Biochemist: Which surface of the target does this antibody Fv cover?

Structural biologist: Mainly the strands and an adjoining loop of an HTH marR-type domain-containing protein from Rhizobium, plus the edges of nearby helices. The structures are predicted, and every binding outcome is computed from them rather than measured.

Biochemist: Here are the sequences, numbered sequentially along each chain rather than by an antibody scheme.

Target: MDLQGSTAALADVNLRPVSMSVLCNVIEKPGATAAEICRVLDMQRSNIVSILADLEGQGLVLRETDETDQRIQRLYATKRGFDVTSNSFALLSAHEERLLVNLHPSERSELLRLLSLIWQR

Starting design: VH: QVQLVQSGAEVKKPGSSVKVSCKASGGTFSNFFLSWVRQAPGQGLEWMGGIIVKRGTTNYAQKFQGRVTITADESTSTAYMELSSLRSEDTAVYYCARLLKITIAAESRDILIIRIWGQGTTVTVSS VL: QSALTQPASVSASPGQSITISCTGTSSDVGKKIYFSWYQQHPGKAPKLLIFDELARLSGVSHRFSGSKSGNTASLTISGLQAEDEADYYCSSYLGNVRTVFGTGTKVTVL

How do they meet?

Structural biologist: Heavy CDR3 pairs its backbone with target R63 and T65 and sets side chains against target L62, E64 and E67. Light CDR2 lies along target Y76, A77 and K79.

Biochemist: Take that as the working design. If heavy R115H and light A55K are the only differences, does binding stay the same?

Structural biologist: No, predicted binding falls sharply. Heavy R115 forms a salt bridge with target E64, while light A55 bonds to the backbone of target A77 and rests against target F82. Histidine is shorter than arginine and mostly neutral, and lysine may crowd alanine's place, but the candidate has no reliable pose to confirm either explanation.

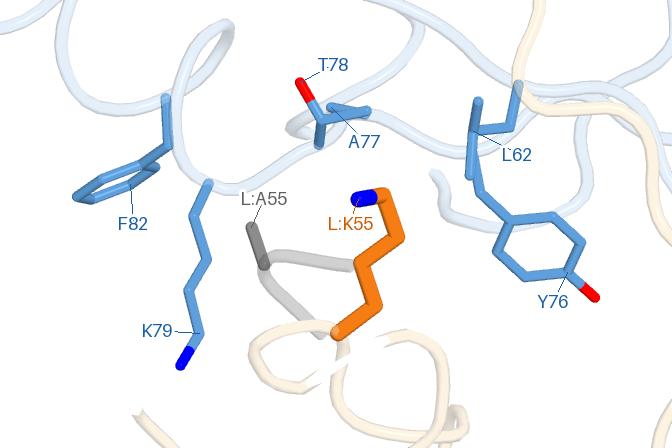
Light A55K overlaid on the earlier pose near target A77 and F82, with the old side chain gray, the new one orange and target residues blue. In every panel, a dashed line is a polar contact in that particular model; a bond that most other predictions lack is treated as absent in the text.

Biochemist: Do light F51A, L54K and R56K undermine what the working design does well?

Structural biologist: Yes, severely, in the prediction. Light L54 lies against target L62 and Y76, light F51 grazes that leucine, and light R56 meets target P30. The candidate cannot be placed with confidence, perhaps because it removes hydrophobic cover.

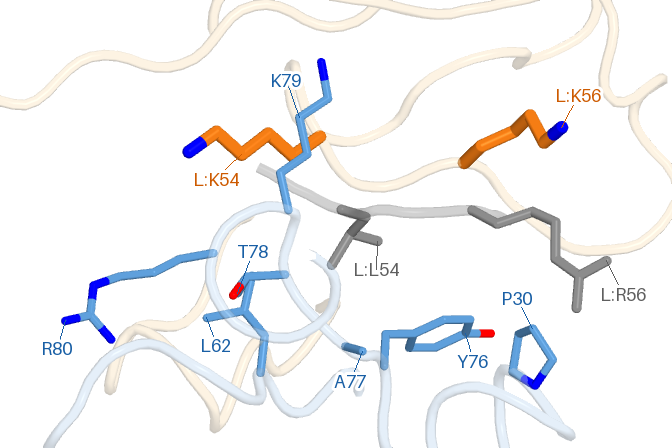
Light R56K and L54K overlaid on the earlier pose near target P30, L62 and Y76.

Biochemist: Are heavy T28V and L100F with light R56Y likely to reinforce the interaction?

Structural biologist: No, they are predicted to weaken it. Heavy F100 keeps leucine's contact with target E64 but loses E67, as do heavy R98 and I116. Light Y56 only brushes target P30 and Y76, and heavy V28 scarcely reaches target T68. The reduced hold on target E67 may be the cost.

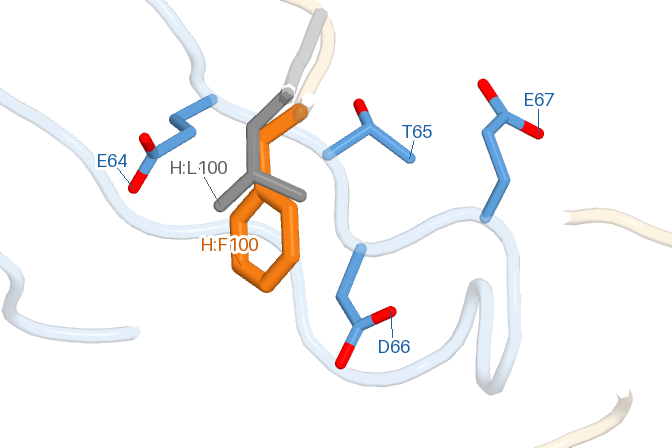
Heavy L100F beside target E64 and E67.

Biochemist: Tighter or looser after heavy L100T and I113Y?

Structural biologist: Looser, as modelled. Heavy Y113 gains a hydrogen bond to target E64, but the short heavy T100 hardly reaches that residue. The pose shifts, adding some packing while heavy V2 and R98 lose target E67 and heavy N31 loses target Q70.

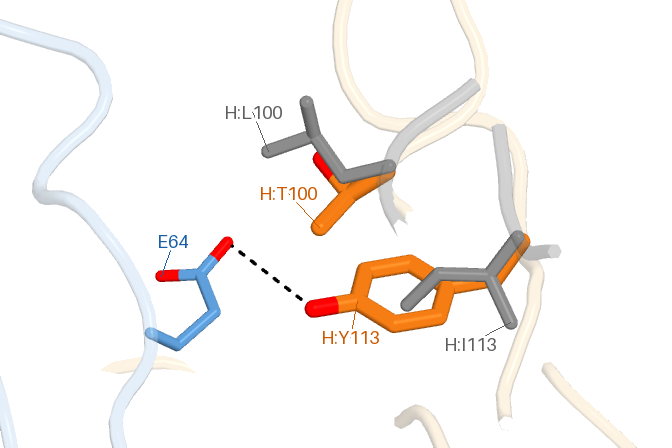
Heavy L100T and I113Y near target E64, with the old binder overlaid on the new pose.

Biochemist: With only heavy N31D and R109E, is binding unchanged?

Structural biologist: No, predicted binding increases, and both mutations enter the working design. Heavy D31 meets target Q70 as asparagine does, and heavy position 109 has no steady contact either way. Heavy V2 gains a backbone hydrogen bond to target E67, while heavy A106 loses one to target E56. That trade does not clearly explain the gain.

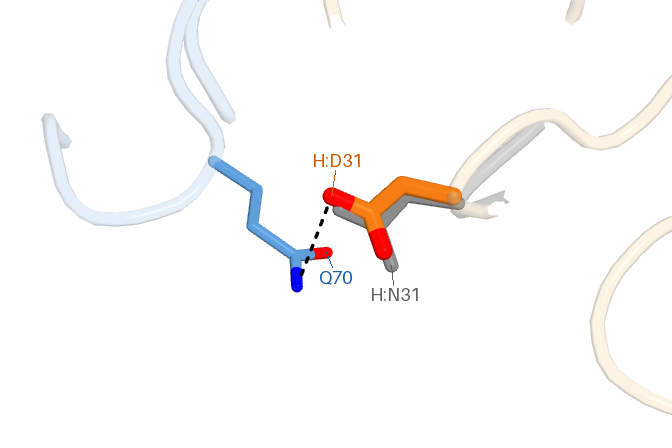
Heavy N31D beside target Q70.

Biochemist: Do heavy I104L and light E53D undercut this working design?

Structural biologist: Yes, predicted binding is far weaker. Heavy I104 sits against target L62, and light E53 against target K79. Both mutations are conservative, but they alter branching or reach. With no dependable pose, the cause stays open.

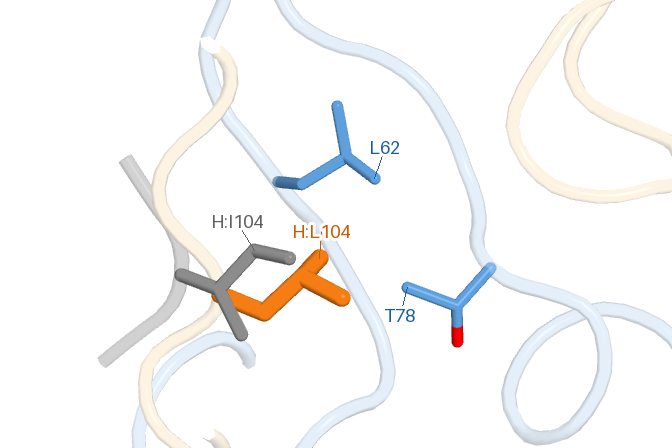
Heavy I104L near target L62 and T78.

Biochemist: Should light F51K and A55V strengthen the interaction?

Structural biologist: No, a large loss is expected. In the working design, light F51 now rests on target L62, and light A55 just brushes target A77. A charge probably suits that leucine less than an aromatic ring does, though the new contacts are too uncertain to read.

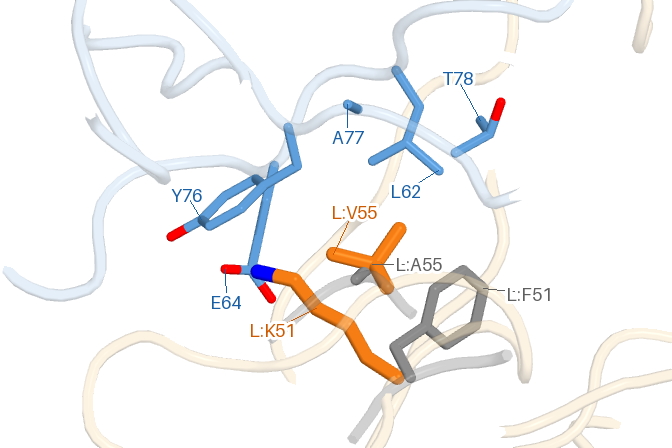
Light A55V and F51K near target L62, Y76 and A77.

Biochemist: Tighter or looser with heavy D31Y and R98K plus light L57N?

Structural biologist: Much looser in the prediction, with no convincing placement. Heavy D31 contacts target Q70, heavy R98 bonds to the backbone of target E67, and light L57 lies against target Y76. Lysine may not reproduce arginine's bonding geometry, but any of the three could be responsible.

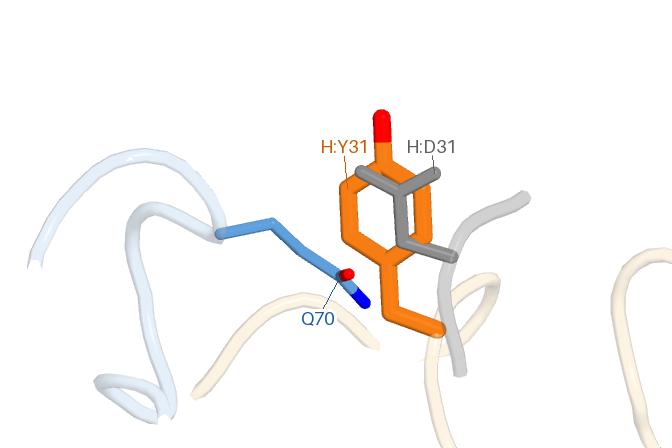
Heavy D31Y beside target Q70.

Biochemist: If heavy T103Y, heavy I116H and light F51W are the only changes, does binding hold steady?

Structural biologist: No, computed binding drops steeply. Heavy T103 pairs with the backbone of target R63, heavy I116 contacts target E67, and light F51 covers target L62. Larger rings may not fit there, though no trustworthy pose shows it.

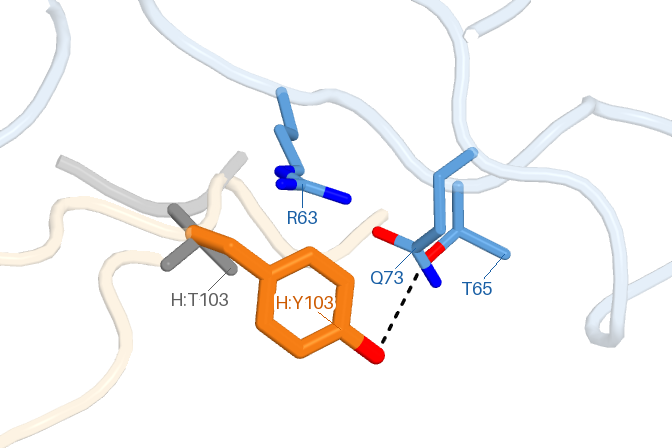
Heavy T103Y near target R63, T65 and Q73.

Biochemist: Do heavy I104V, A105S and R115K erode the working design's strengths?

Structural biologist: Yes, greatly, by prediction. Heavy V104 and S105 only skim target L62 and E56, where the originals pack. Heavy K115 keeps the salt bridge to target E64 but loses arginine's hydrogen bond to target Y76. Arginine's broad tip can serve two partners, which may matter here.

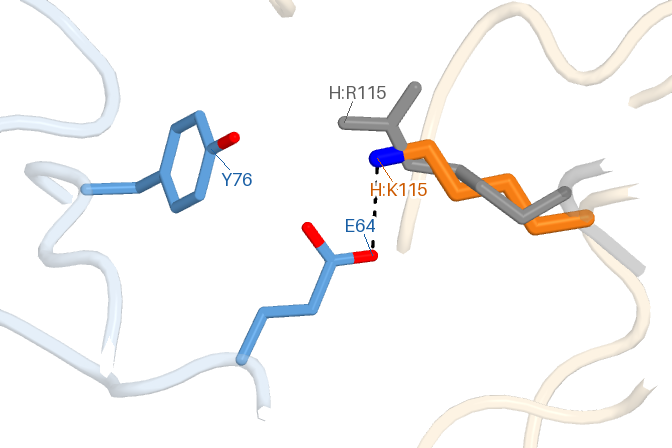
Heavy R115K beside target E64 and Y76.

Biochemist: Is reinforcement likely from heavy I102M and I104L with light L57F?

Structural biologist: No, weakening is predicted. Both heavy positions still meet target L62, heavy M102 retains target E64, and light F57 retains target Y76. Heavy V2 loses its hydrogen bond to target E67, but otherwise the contacts explain little.

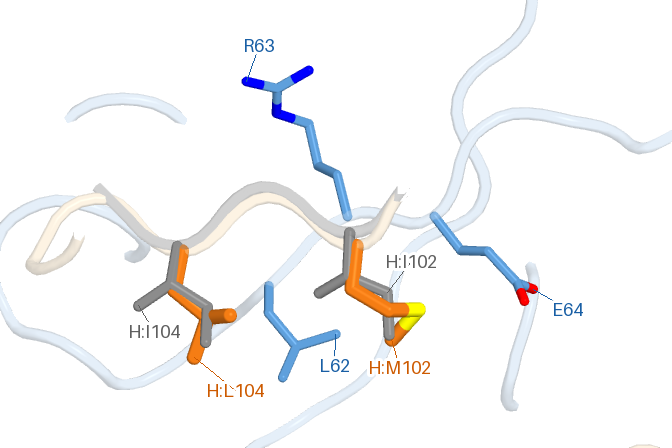
Heavy I102M and I104L near target L62 and E64.

Biochemist: Do heavy I102F, R115Y and I116V tighten or loosen binding?

Structural biologist: They are predicted to loosen it greatly, and no clear pose emerges. Heavy I102 spans target L62 and E64, and heavy I116 meets target E67. Neutral tyrosine cannot replace the salt bridge from heavy R115 to target E64, a plausible part of the loss.

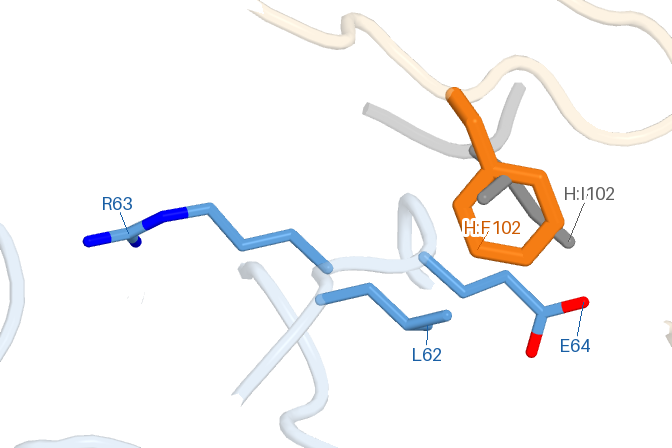
Heavy I102F overlaid on the earlier pose near target L62 and E64.

Biochemist: Does binding stay level with just heavy A105G and light L57W?

Structural biologist: No, modelled binding decreases. Light W57 keeps target Y76 and adds E64, but heavy G105, lacking alanine's methyl, nearly loses target E56. The hydrogen bond from heavy V2 to target E67 also goes. The larger ring apparently does not compensate.

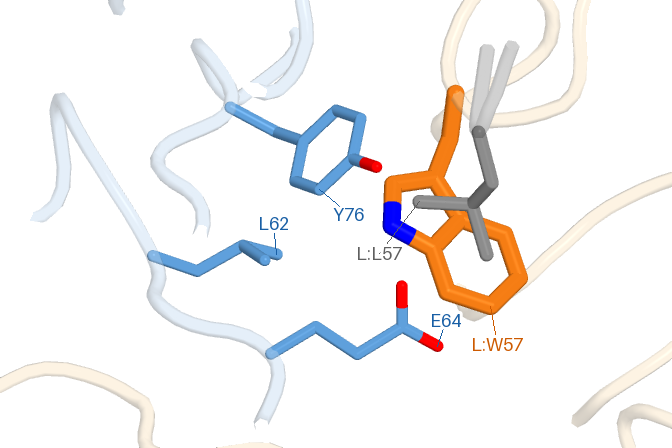
Light L57W near target E64 and Y76.

Biochemist: Do heavy I104M and I113Y compromise the working design?

Structural biologist: Yes, the predicted loss is large. Heavy M104 still meets target L62, and heavy Y113 again bonds to target E64. Backbone bonds from the light chain to target K79 appear, but light F51 loses target L62, light E53 loses target K79, and heavy V2 loses its bond to target E67. That rearrangement may outweigh the additions.

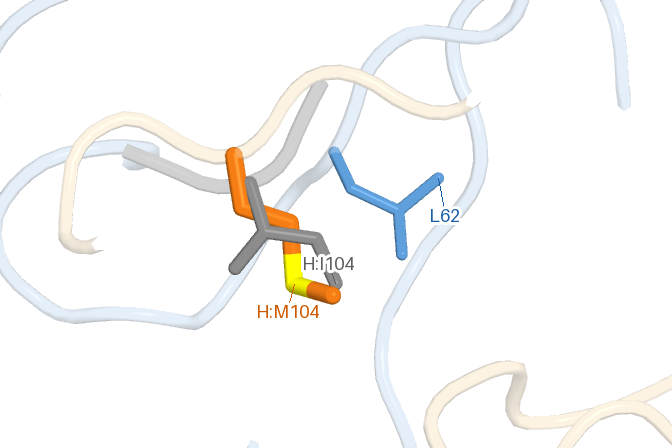
Heavy I104M beside target L62.

Biochemist: Are heavy R98E with light L54I and A55W likely to bolster the interaction?

Structural biologist: No, it is expected to suffer badly. Glutamate cannot donate heavy R98's hydrogen bond to the backbone of target E67, and may repel that acidic residue. Both light positions only graze target A77 beforehand, though tryptophan could crowd it. Without a credible pose, these remain inferences.

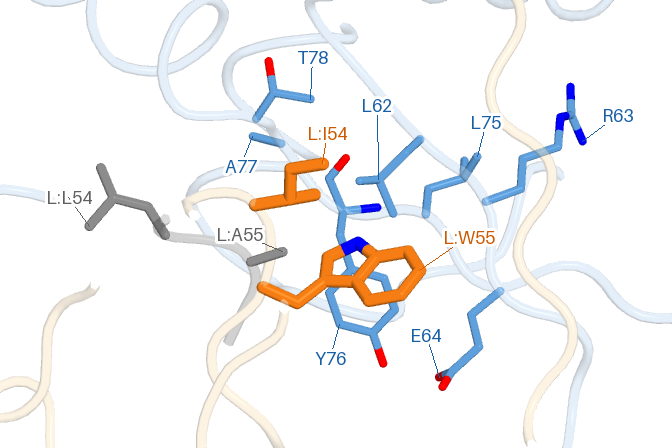
Light L54I and A55W overlaid on the earlier pose near target Y76 and A77.

Biochemist: Tighter or looser after heavy K101R, I102V and A105P?

Structural biologist: Far looser, as computed. Heavy R101 keeps the backbone pairing with target T65, and heavy P105 still meets target E56. The smaller heavy V102 loses target L62, and heavy V2 loses its bond to target E67. Lost packing or proline's rigidity could contribute.

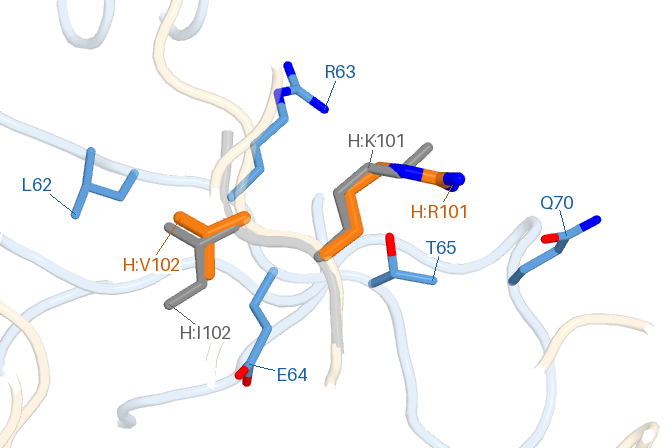
Heavy K101R and I102V near target L62, E64 and T65.

Biochemist: If heavy F33D, heavy L100N and light L54S are the only differences, is binding the same?

Structural biologist: No, it is predicted to increase, and all three are carried forward. Where leucine only packs, heavy N100 hydrogen-bonds to target E64 and E67. Its amide seems to offer donors that phenylalanine lacks and reach that threonine lacks. Light S54 turns a glancing contact into packing on target K79 and a bond to its backbone. Heavy position 33 makes no steady contact either way, and heavy V2 loses its bond to target E67, so that bond looks dispensable. No single mutation can take the credit.

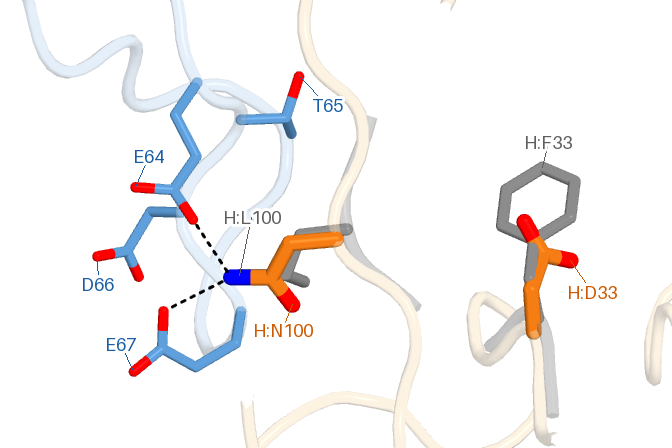
Heavy L100N and F33D with target E64 and E67.

Biochemist: Which design comes out best overall?

Structural biologist: The one carrying heavy N31D, F33D, L100N and R109E with light L54S. Its predicted binding is far better than the start's, and its interface is modelled with confidence.

Final design: VH: QVQLVQSGAEVKKPGSSVKVSCKASGGTFSDFDLSWVRQAPGQGLEWMGGIIVKRGTTNYAQKFQGRVTITADESTSTAYMELSSLRSEDTAVYYCARLNKITIAAESEDILIIRIWGQGTTVTVSS VL: QSALTQPASVSASPGQSITISCTGTSSDVGKKIYFSWYQQHPGKAPKLLIFDESARLSGVSHRFSGSKSGNTASLTISGLQAEDEADYYCSSYLGNVRTVFGTGTKVTVL

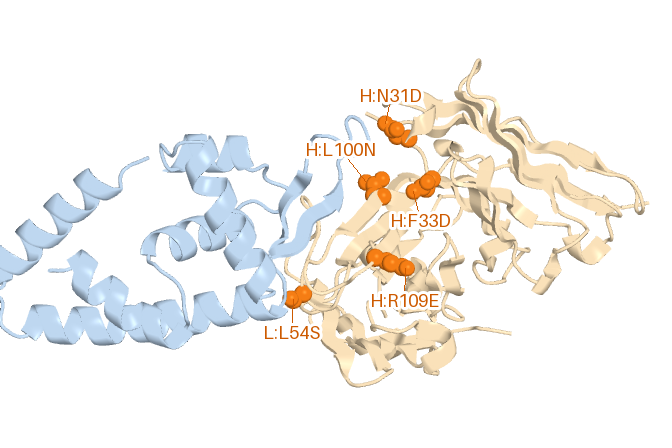
The whole final complex, with the target pale blue, the binder pale orange and side chains that differ from the start as orange spheres.

Biochemist: What does this target want from a binder?

Structural biologist: The predictions favor backbone pairing from heavy K101 and T103 to target T65 and R63, flanked by fitted hydrophobic side chains: heavy I102, heavy I104 and light F51 on target L62, and light L57 on target Y76. Around target E64 and E67 they favor well-placed donors and positive charge, from heavy N100, R115 and R98. Small residues suit the edges, with heavy A105 at target E56 and light S54 at target K79.

Since the mutations come in groups, individual warnings are tentative. The predictions argue against replacing those arginines, reshaping those isoleucines, putting lysine near target L62, or adding bulky rings merely to gain a contact.